# Fitting a minibinder to a folate-binding domain protein

The starting design is a minibinder of 68 residues that lays the face of a beta sheet against its target, an aminomethyltransferase folate-binding domain-containing protein from Hyphomicrobiales.

Starting binder: MKRVEVSVDLVKLDEDRYFLEIFATEYNEKGEKIEMNTLEKVVSKEEAEETIKNFLKEQYPDYEIIFN

Target, possibly a single domain of the full protein: MRDFPLFPRAALTSARATRFGASLILQPLPEGHVLQVFSAKGMADIRSSLFEISDGTTHAVRAASPGQWFVVGDRPLSAQEFLTIESRLEGRAVLVDQSHGRVRIGVSGSGAEALLAKGTAVDVEERSFKAGQTAMTLVGHISVHLTRVAPDGFEILVLRSFAEDLWNDLNRMSVEFN

Modelled complex:
């Protein structure tokens, strides 16, 4: 008998970093902040403006779709901090606070590319998908935003409603790496 | 009883642009999730309703769609 429990509470609150053999770690990341950014109509590339309001970490500003970015970091923002950032970008961008609407998952290790290649049609080899590059893609049948954040490290953003299903799928896909 | 639960979010970006997010979850008769589908798209207000209808018709052609 196979049991796939549904967690009755907020996504990933009971998940822990999980190691598969020597080569692969799946890690729930801090909710932190996830700001979805839409450029104002007619604005040029605003990436430098977004970096200035970010926490300054290397891959804090992540491309999504044309005219869209995520600004991501580990420390939660207060309501006042969000309003301040929104005010600084007024006229240049519109912000939507996705810090509670998207869940962050880390996939790392020498096996991370192989794991993700099983689940996505995007070519995730480093030659084709360098650090700092992103894709809006599927992992299995679940829509995600994928970033390479290190040579053998990736970060996934996924809708909160689908986070437990994705986490479970990633764990199942990872069993062969033990 | 098979069912599909659909959530639609529509966020105003400016005077003529909205961010539309649709997600749908299909459940079997036991209440287990069997399929999850999403759409995220920047649309005009006029485009939003047709976009939702087209997504649901394409993904769930055998269902009668009831809007609240």
């Amino acid at each position: 008998m196979r049991d796939f429990p549904l967690f009755p509470r907020a996504a990933l609150t009971s998940a822990r970093a999980t190691r598969f053999g020597a080569s692969l770690i799946l890690q729930p990341l801090p909710e932190g902040h996830v700001l979805q950014v839409f450029s104002a109509k007619g604005m040029a590339d605003i990436r430098s403006s977004l970096f200035e309001i970010s926490d300054g970490t290397t891959h804090a500003v992540r491309a999504a779709s044309p005219g869209q970015w995520f600004v991501v970091g580990d420390r939660p923002l207060s309501a006042q901090e969000f309003l301040t950032i929104e005010s600084r970008l007024e006229g240049r961008a519109v912000l939507v606070d996705q810090s509670h609407g998207r869940v962050r998952i880390g996939v790392s290790g020498s096996g991370a590319e192989a794991l993700l290649a099983k689940g996505t049609a995007v070519d995730v080899e480093e030659r084709s998908f360098k650090a700092g590059q992103t894709a809006m893609t599927l992992v299995g049948h679940i829509s995600v935003h994928l970033t390479r954040v290190a040579p053998d490290g990736f970060e996934i953003l996924v809708l909160r409603s689908f986070a437990e299903d994705l986490w479970n799928d990633l764990n199942r896909m990872s069993v062969e790496f033990n | 009883m098979k069912r599909v639960e659909v959530s639609v979010d529509l966020v105003k970006l400016d005077e003529d642009r909205y961010f539309l997010e649709i997600f749908a979850t299909e459940y079997n008769e036991k209440g287990e999730k069997i399929e999850m589908n999403t759409l995220e798209k920047v649309v005009s207000k006029e485009e939003a309703e047709e976009t939702i209808k087209n997504f649901l018709k394409e993904q769930y052609p055998d269902y009668e769609i009831i809007f609240n």

On one side, binder residues Leu13, Phe19 and Val42 gather around the target's Phe38. On the other, binder Met36 and Thr38 rest against target Phe162. In between, binder Glu21 and Glu40 form salt bridges with target Arg102.

Each trial mutates the best binder so far, called the reference, and is compared with it. All structures and outcomes here are computed predictions, and none has been tested in the lab.

## The charged contacts and their neighbors

Trial 1 is p.Arg17Ile + p.Lys33Met. Binder Arg17 hydrogen bonds to the backbone of target Ser39, and binder Lys33 forms a salt bridge with target Asp165. The prediction flags this pair as a possible affinity loss. The variant cannot be placed reliably on the target. Hydrophobic side chains cannot make those polar contacts, which may explain the loss, but either mutation could be responsible.

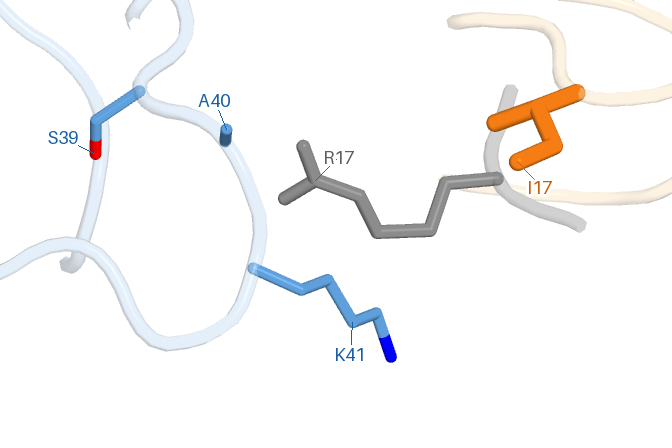
The p.Arg17Ile site, with the old side chain in gray, the new one in orange, and target Ser39, Ala40 and Lys41 in blue. Each close-up shows one of several predicted models, with close polar atoms joined by dashes; the text follows the consensus of the predictions, so the two can differ.

Trial 2, p.Glu21Asp, shortens a side chain on the binder's second strand that pairs with target Arg102. Given this mutation, the variant is expected to fall short of the reference in binding. No dependable pose emerges. Aspartate keeps the charge, so the likely problem is reach.

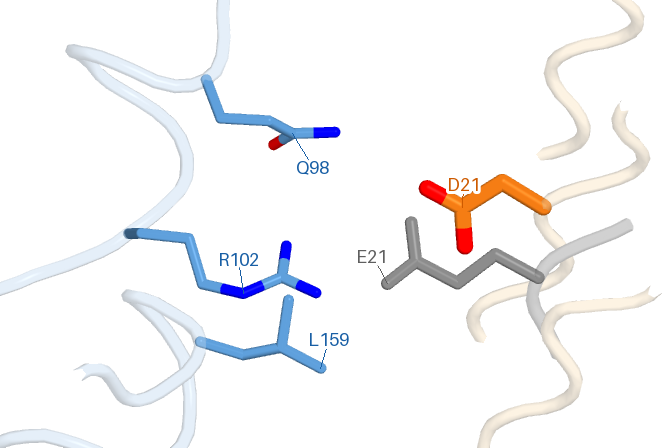
The p.Glu21Asp site with target Gln98, Arg102 and Leu159.

Trial 3, p.Asp16Asn + p.Glu21Asp, repeats that shortening and also neutralizes a binder loop residue paired with target Lys41. I'd call the combination a loser for predicted binding. Its placement is again uncertain, and since p.Glu21Asp loses alone, it says little about p.Asp16Asn. The starting design remains the reference.

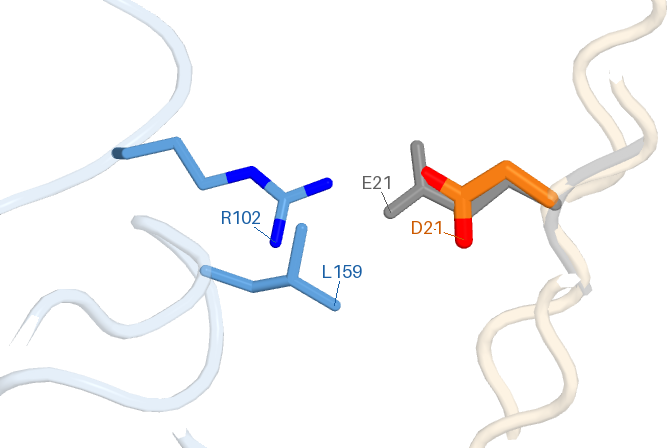
The p.Glu21Asp site with target Arg102 and Leu159, the variant overlaid on the earlier design's pose.

Trial 4 is p.Phe23His, where the binder's phenylalanine only grazes target Phe162. If this mutation were made, predicted binding would be greatly improved. Binder His23 settles against target Leu159. On the binder's third strand, Glu35 now meets target His141, and binder Met36 gains backbone-to-backbone hydrogen bonds with target His141 and Ser143. The smaller, more polar ring plausibly lets that strand pair with the target's own. This variant becomes the reference.

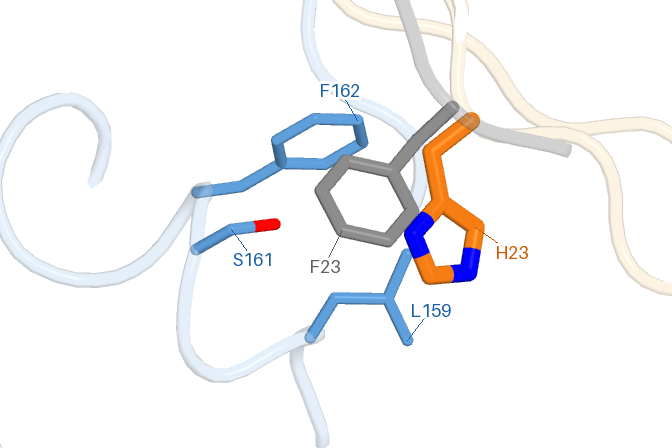
The p.Phe23His site with target Leu159, Ser161 and Phe162.

Trial 5, p.Glu21Phe, puts an aromatic ring in place of the glutamate paired with target Arg102. It is flagged for a large predicted loss of affinity. There is no trustworthy pose to inspect, but phenylalanine cannot form a salt bridge. Together with the aspartate result, this suggests that the position needs both charge and length.

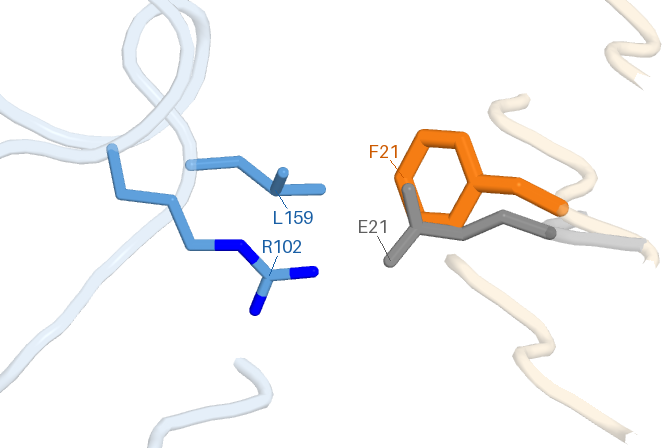
The p.Glu21Phe site with target Arg102 and Leu159.

## The patches around target Phe38 and Phe162

Trial 6 is p.Phe19Trp + p.Ile34Val. Binder Phe19 lies against target Gln36 and Phe38, while binder Ile34 just brushes target His141. With both mutations, the variant is expected to bind far less well than the reference. The tryptophan keeps the old partners and adds target Gln68, while the valine has no lasting contact. Binder Met36 loses its backbone bonds to the target, and binder Arg17 leaves target Lys41. The lost strand pairing is a likely cause.

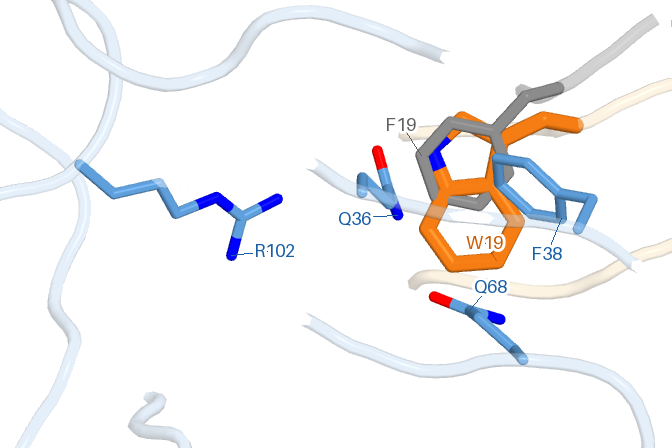
The p.Phe19Trp site in the double mutant, with target Gln36, Phe38, Gln68 and Arg102.

Trial 7 makes p.Phe19Trp alone, enlarging the same ring beside target Gln36 and Phe38. I'd call it a loser for modelled binding, though by less than the pair. The indole again reaches target Gln68, but binder Arg17 leaves target Lys41, and target His141 loses its packing with binder Glu35 and its backbone bond to binder Met36. In this background, the larger ring may unsettle the sheet, and p.Ile34Val appears to add to the cost.

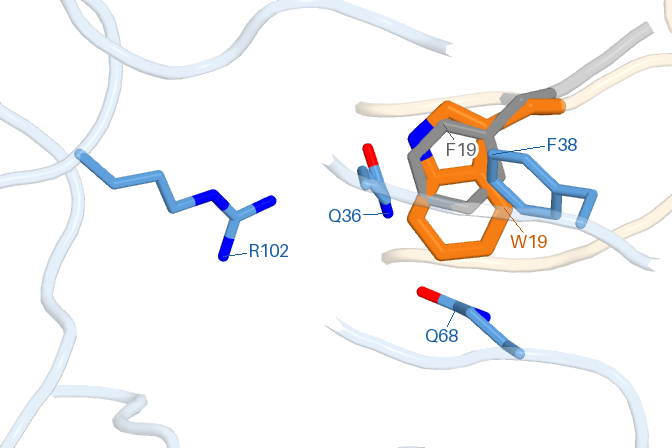
The lone p.Phe19Trp mutation with target Gln36, Phe38, Gln68 and Arg102.

Trial 8, p.Thr25Ile, changes a second-strand residue that skims target Phe162. With this mutation, binding is predicted to be compromised. The isoleucine does sit more fully against that ring, so the contacts do not explain the loss.

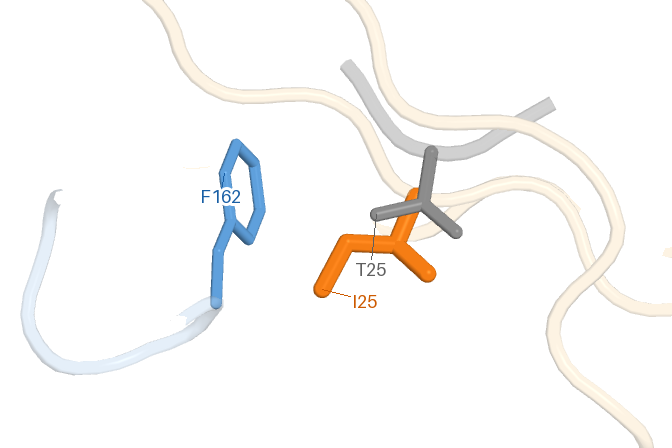
The p.Thr25Ile site with target Phe162.

Trial 9 is p.Met36Ser. Besides bonding through its backbone to target His141 and Ser143, the methionine lays its side chain across target Ile142, Phe162 and Asp165. The flag here is for a large loss in computed affinity. Serine hydrogen bonds to the backbone of target His141 and still touches target Phe162, but the strand pairing and other packing disappear. Target Ser143 also loses its bonds to binder Asn37 and the backbone of binder Thr38, engaging that threonine's side chain instead. Methionine's long side chain probably helps hold the strand in place. The reference still carries only p.Phe23His.

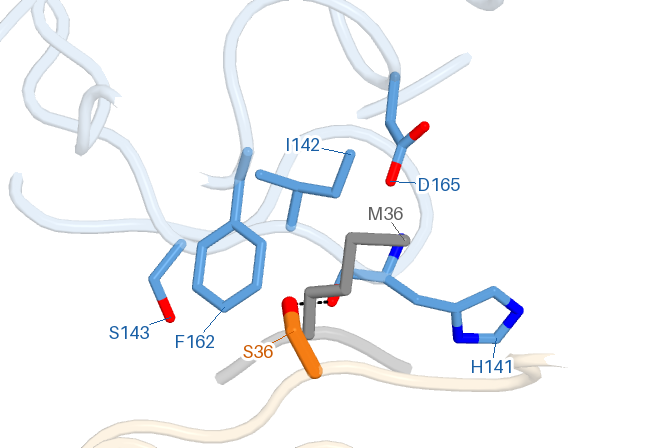
The p.Met36Ser site with target His141, Ile142, Ser143, Phe162 and Asp165.

## Beyond the rim of the interface

Trial 10 is p.Glu26Lys + p.Gln59Arg, on the binder's second strand and helix respectively. Neither original residue keeps in contact with the target. Given these mutations, the variant is expected to surpass the reference in binding. The new residues make no lasting contact either, so the interface offers no explanation. A more positive net charge or an effect on the binder's fold might contribute, and neither mutation can be credited alone. Both are carried forward.

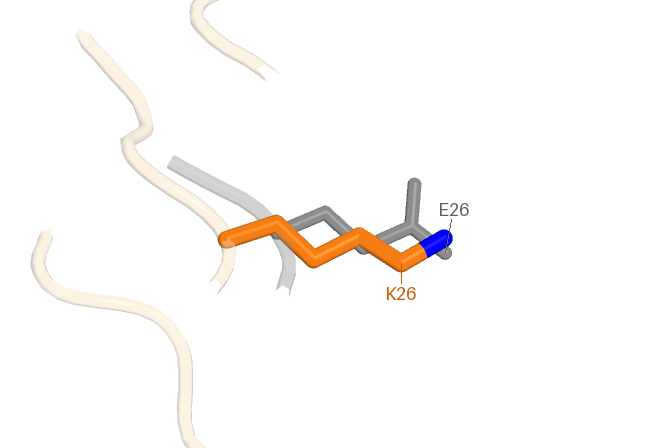
The p.Glu26Lys site, with no target residue near enough to draw.

## Across from target Gln36 and Phe38

Trial 11, p.Phe19Lys, swaps the ring lying against target Gln36 and Phe38 for a flexible, charged chain. I'd call it neutral for predicted binding, and it is not kept. Lysine retains those partners and reaches target Val96, while binder Glu40 gains a hydrogen bond to target Gln36. These gains may be offset by the new positive charge sitting near target Arg102.

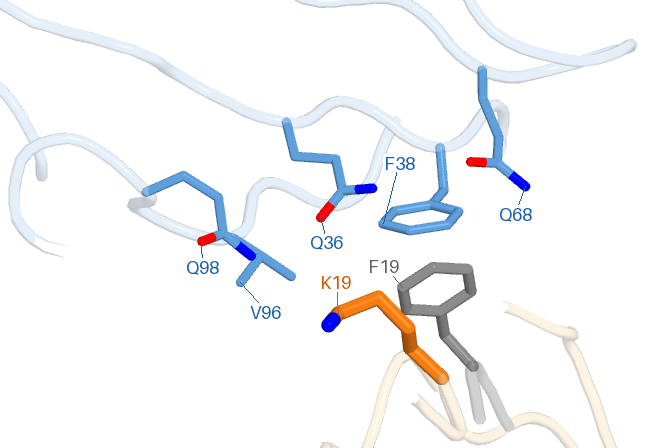
The p.Phe19Lys site with target Gln36, Phe38, Gln68, Val96 and Gln98.

Trial 12 applies p.Phe19Trp to the current reference, whose phenylalanine still meets target Gln36 and Phe38. If it were made here, modelled binding would probably be improved. Tryptophan rests against target Phe38 and Gln68, and binder Val11 reaches target Val96. Binder Glu40 trades its salt bridge with target Arg102 for hydrogen bonds to target Ser65 and Gln68. Meanwhile, binder Asp16 parts from target Lys41, and binder Thr38 from target Leu159.

The broader ring may support this different seating, and the variant becomes the reference. Yet the same mutation loses in trial 7, and the backgrounds differ only by p.Glu26Lys + p.Gln59Arg. Its benefit seems to depend on context, for reasons the contacts do not reveal.

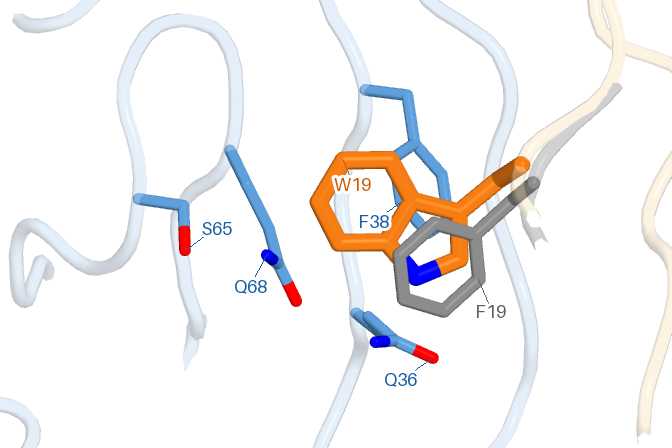
The p.Phe19Trp site with target Gln36, Phe38, Ser65 and Gln68.

## The edges of the contact surface

Trial 13, p.Lys12Gln, removes a charge from a first-strand residue that lightly touches target Val94. The prediction flags it as possibly making no difference to affinity. Glutamine's contact is just as faint, which may explain the tolerance. Binder Val11 picks up target Phe38 without evident benefit.

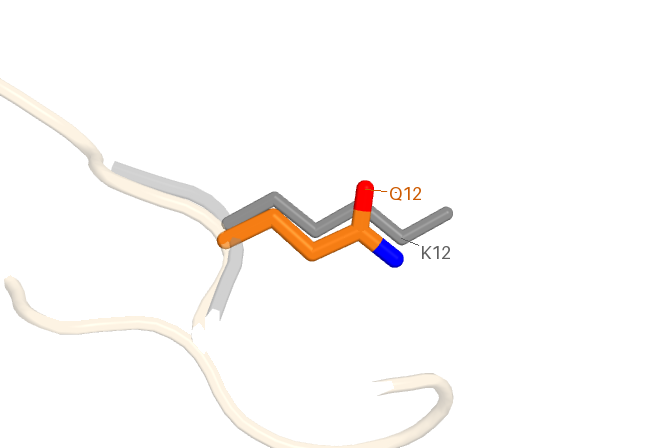
The p.Lys12Gln site, with no target residue close enough to show.

Trial 14 makes p.Ile34Val alone, trimming a side chain at the fringe of target His141. The variant is expected to equal the reference in binding. Valine keeps the same glancing contact, so the cost suggested by trial 6 apparently does not carry over to this background.

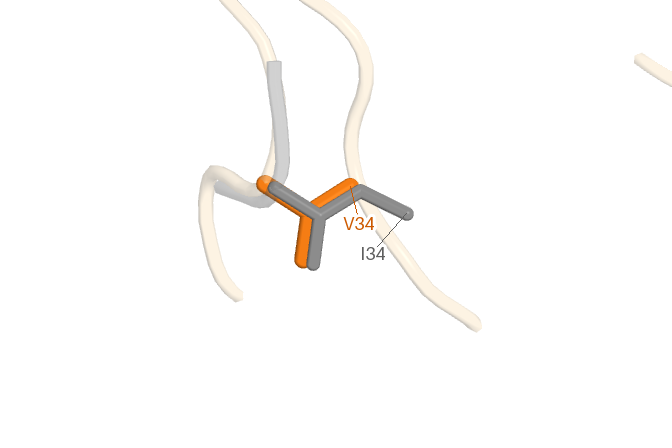
The p.Ile34Val site, with no target residue within drawing distance.

Trial 15 is p.Arg17Tyr. The arginine hydrogen bonds to the backbone of target Ser39 and leans on target Lys41. I'd call this one neutral for computed binding. Tyrosine drops the hydrogen bond and only grazes that lysine, while binder Val11 gains contact with target Phe38. Either the arginine contributes little or the new packing compensates. None of these edge mutations is kept.

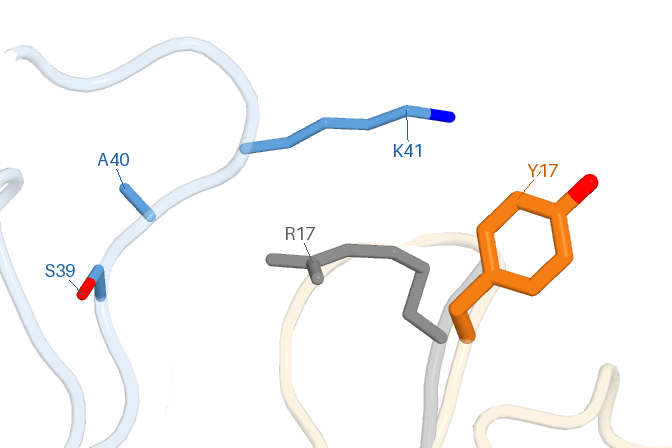
The p.Arg17Tyr site with target Ser39, Ala40 and Lys41.

## The strand beside target His141 and Ser143

Trial 16 tries p.Met36Ser in the current reference, where methionine still pairs with target His141 and Ser143 and covers target Ile142, Phe162 and Asp165. If it were made, predicted binding would be severely compromised. Serine keeps the backbone pairing with target His141 and the contact with target Phe162, and its hydroxyl bonds to the target backbone. Binder Lys33 also gains a bond to the backbone of target Ser161. However, binder Asn37 and Thr38 lose contacts with target Ser143, and binder Glu40 loses target Gln68. New polar bonds seem a poor substitute for methionine's packing.

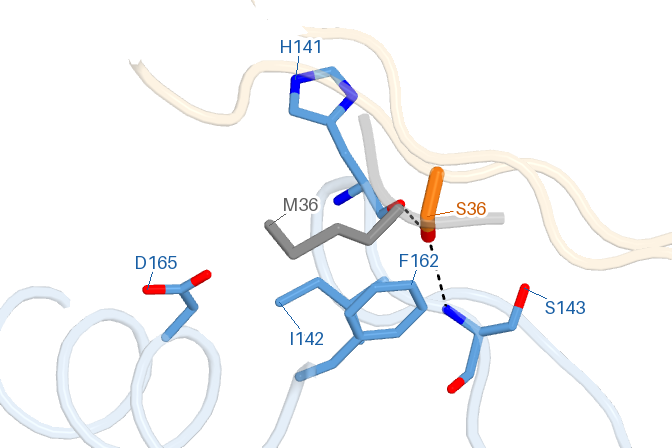
The p.Met36Ser site among target His141, Ile142, Ser143, Phe162 and Asp165.

Trial 17, p.Glu35Asp + p.Met36Phe, replaces that methionine along with its neighbor, which now only brushes target His141. The pair is flagged for a large drop in predicted affinity. Aspartate stays on the margin. Phenylalanine still covers target Ile142, Phe162 and Asp165, but its backbone pairing is gone. So are the bonds from binder Asn37 and Thr38 to target Ser143, and from binder Glu40 to target Ser65. A rigid ring may prop the strands apart, although the mutations' effects cannot be separated.

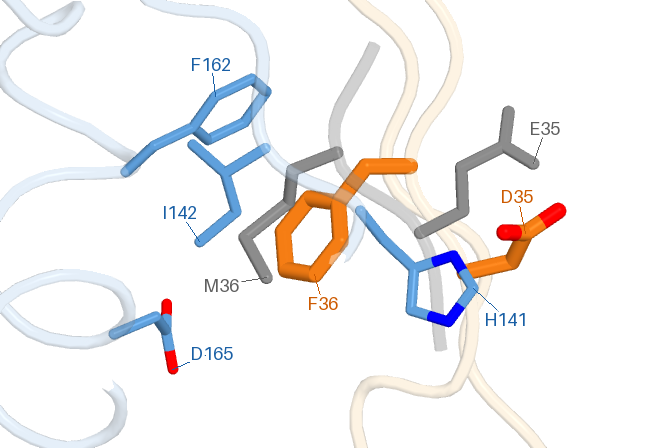
The p.Glu35Asp + p.Met36Phe sites with target His141, Ile142, Phe162 and Asp165.

Trial 18, p.Met36Val, puts a short, branched side chain where methionine spans target Ile142, Phe162 and Asp165. Given this mutation, binding is expected to fall far short of the reference. The binder shifts, leaving valine against target Ser161 and Phe162 with no backbone pairing. Binder Asp16, Glu21 and Thr38 gain contacts with target Lys41, Gln98 and Leu159 respectively, while binder Arg17, Lys33 and Asn37 lose theirs with target Lys41, Asp165 and Ser143. Valine generally suits strands, but it probably lacks the reach needed here. The reference stands.

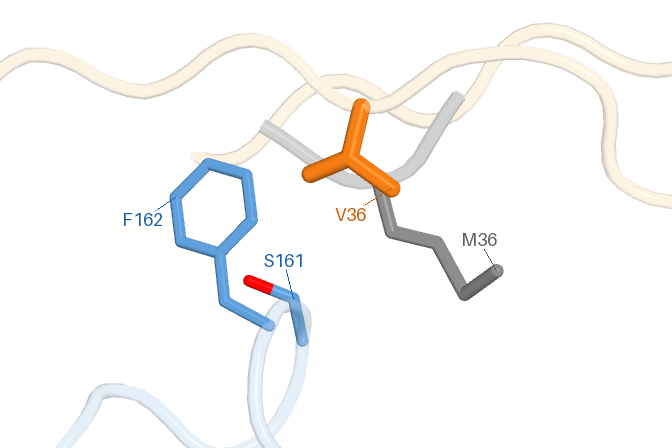
The p.Met36Val site with target Ser161 and Phe162, the old binder overlaid on the new pose.

## The whole interface

The best design is the one from trial 12, carrying p.Phe19Trp + p.Phe23His + p.Glu26Lys + p.Gln59Arg. It is predicted to bind far better than the starting design.

Final binder: MKRVEVSVDLVKLDEDRYWLEIHATKYNEKGEKIEMNTLEKVVSKEEAEETIKNFLKERYPDYEIIFN

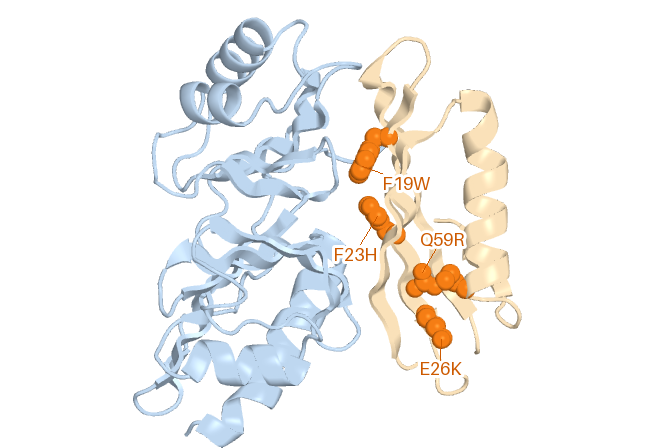
The final complex, with the target in pale blue, the binder in pale orange, and side chains that differ from the start as orange spheres.

The predictions favor a binder whose third strand pairs with the target's backbone at His141 and Ser143. That arrangement does best with a long, flexible, hydrophobic methionine at binder position 36, and it first appears with histidine at binder position 23, against target Leu159. At binder position 21, they favor glutamate, which has the charge and length to engage target Arg102.

Near target Phe38, Val94 and Val96, the favored design offers hydrophobic packing from binder Val11, Leu13 and Trp19. The tryptophan is preferred only alongside binder Lys26 and Arg59, a pair that helps from outside the interface. Binder positions 12, 17 and 34 each tolerate the substitution tried in the final background.

The predictions argue against shortening binder Glu21 or making it aromatic, against isoleucine at binder position 25, and against serine or valine at binder position 36, with phenylalanine there also suspect. They favor extra side-chain contact only where the backbone pairing survives it.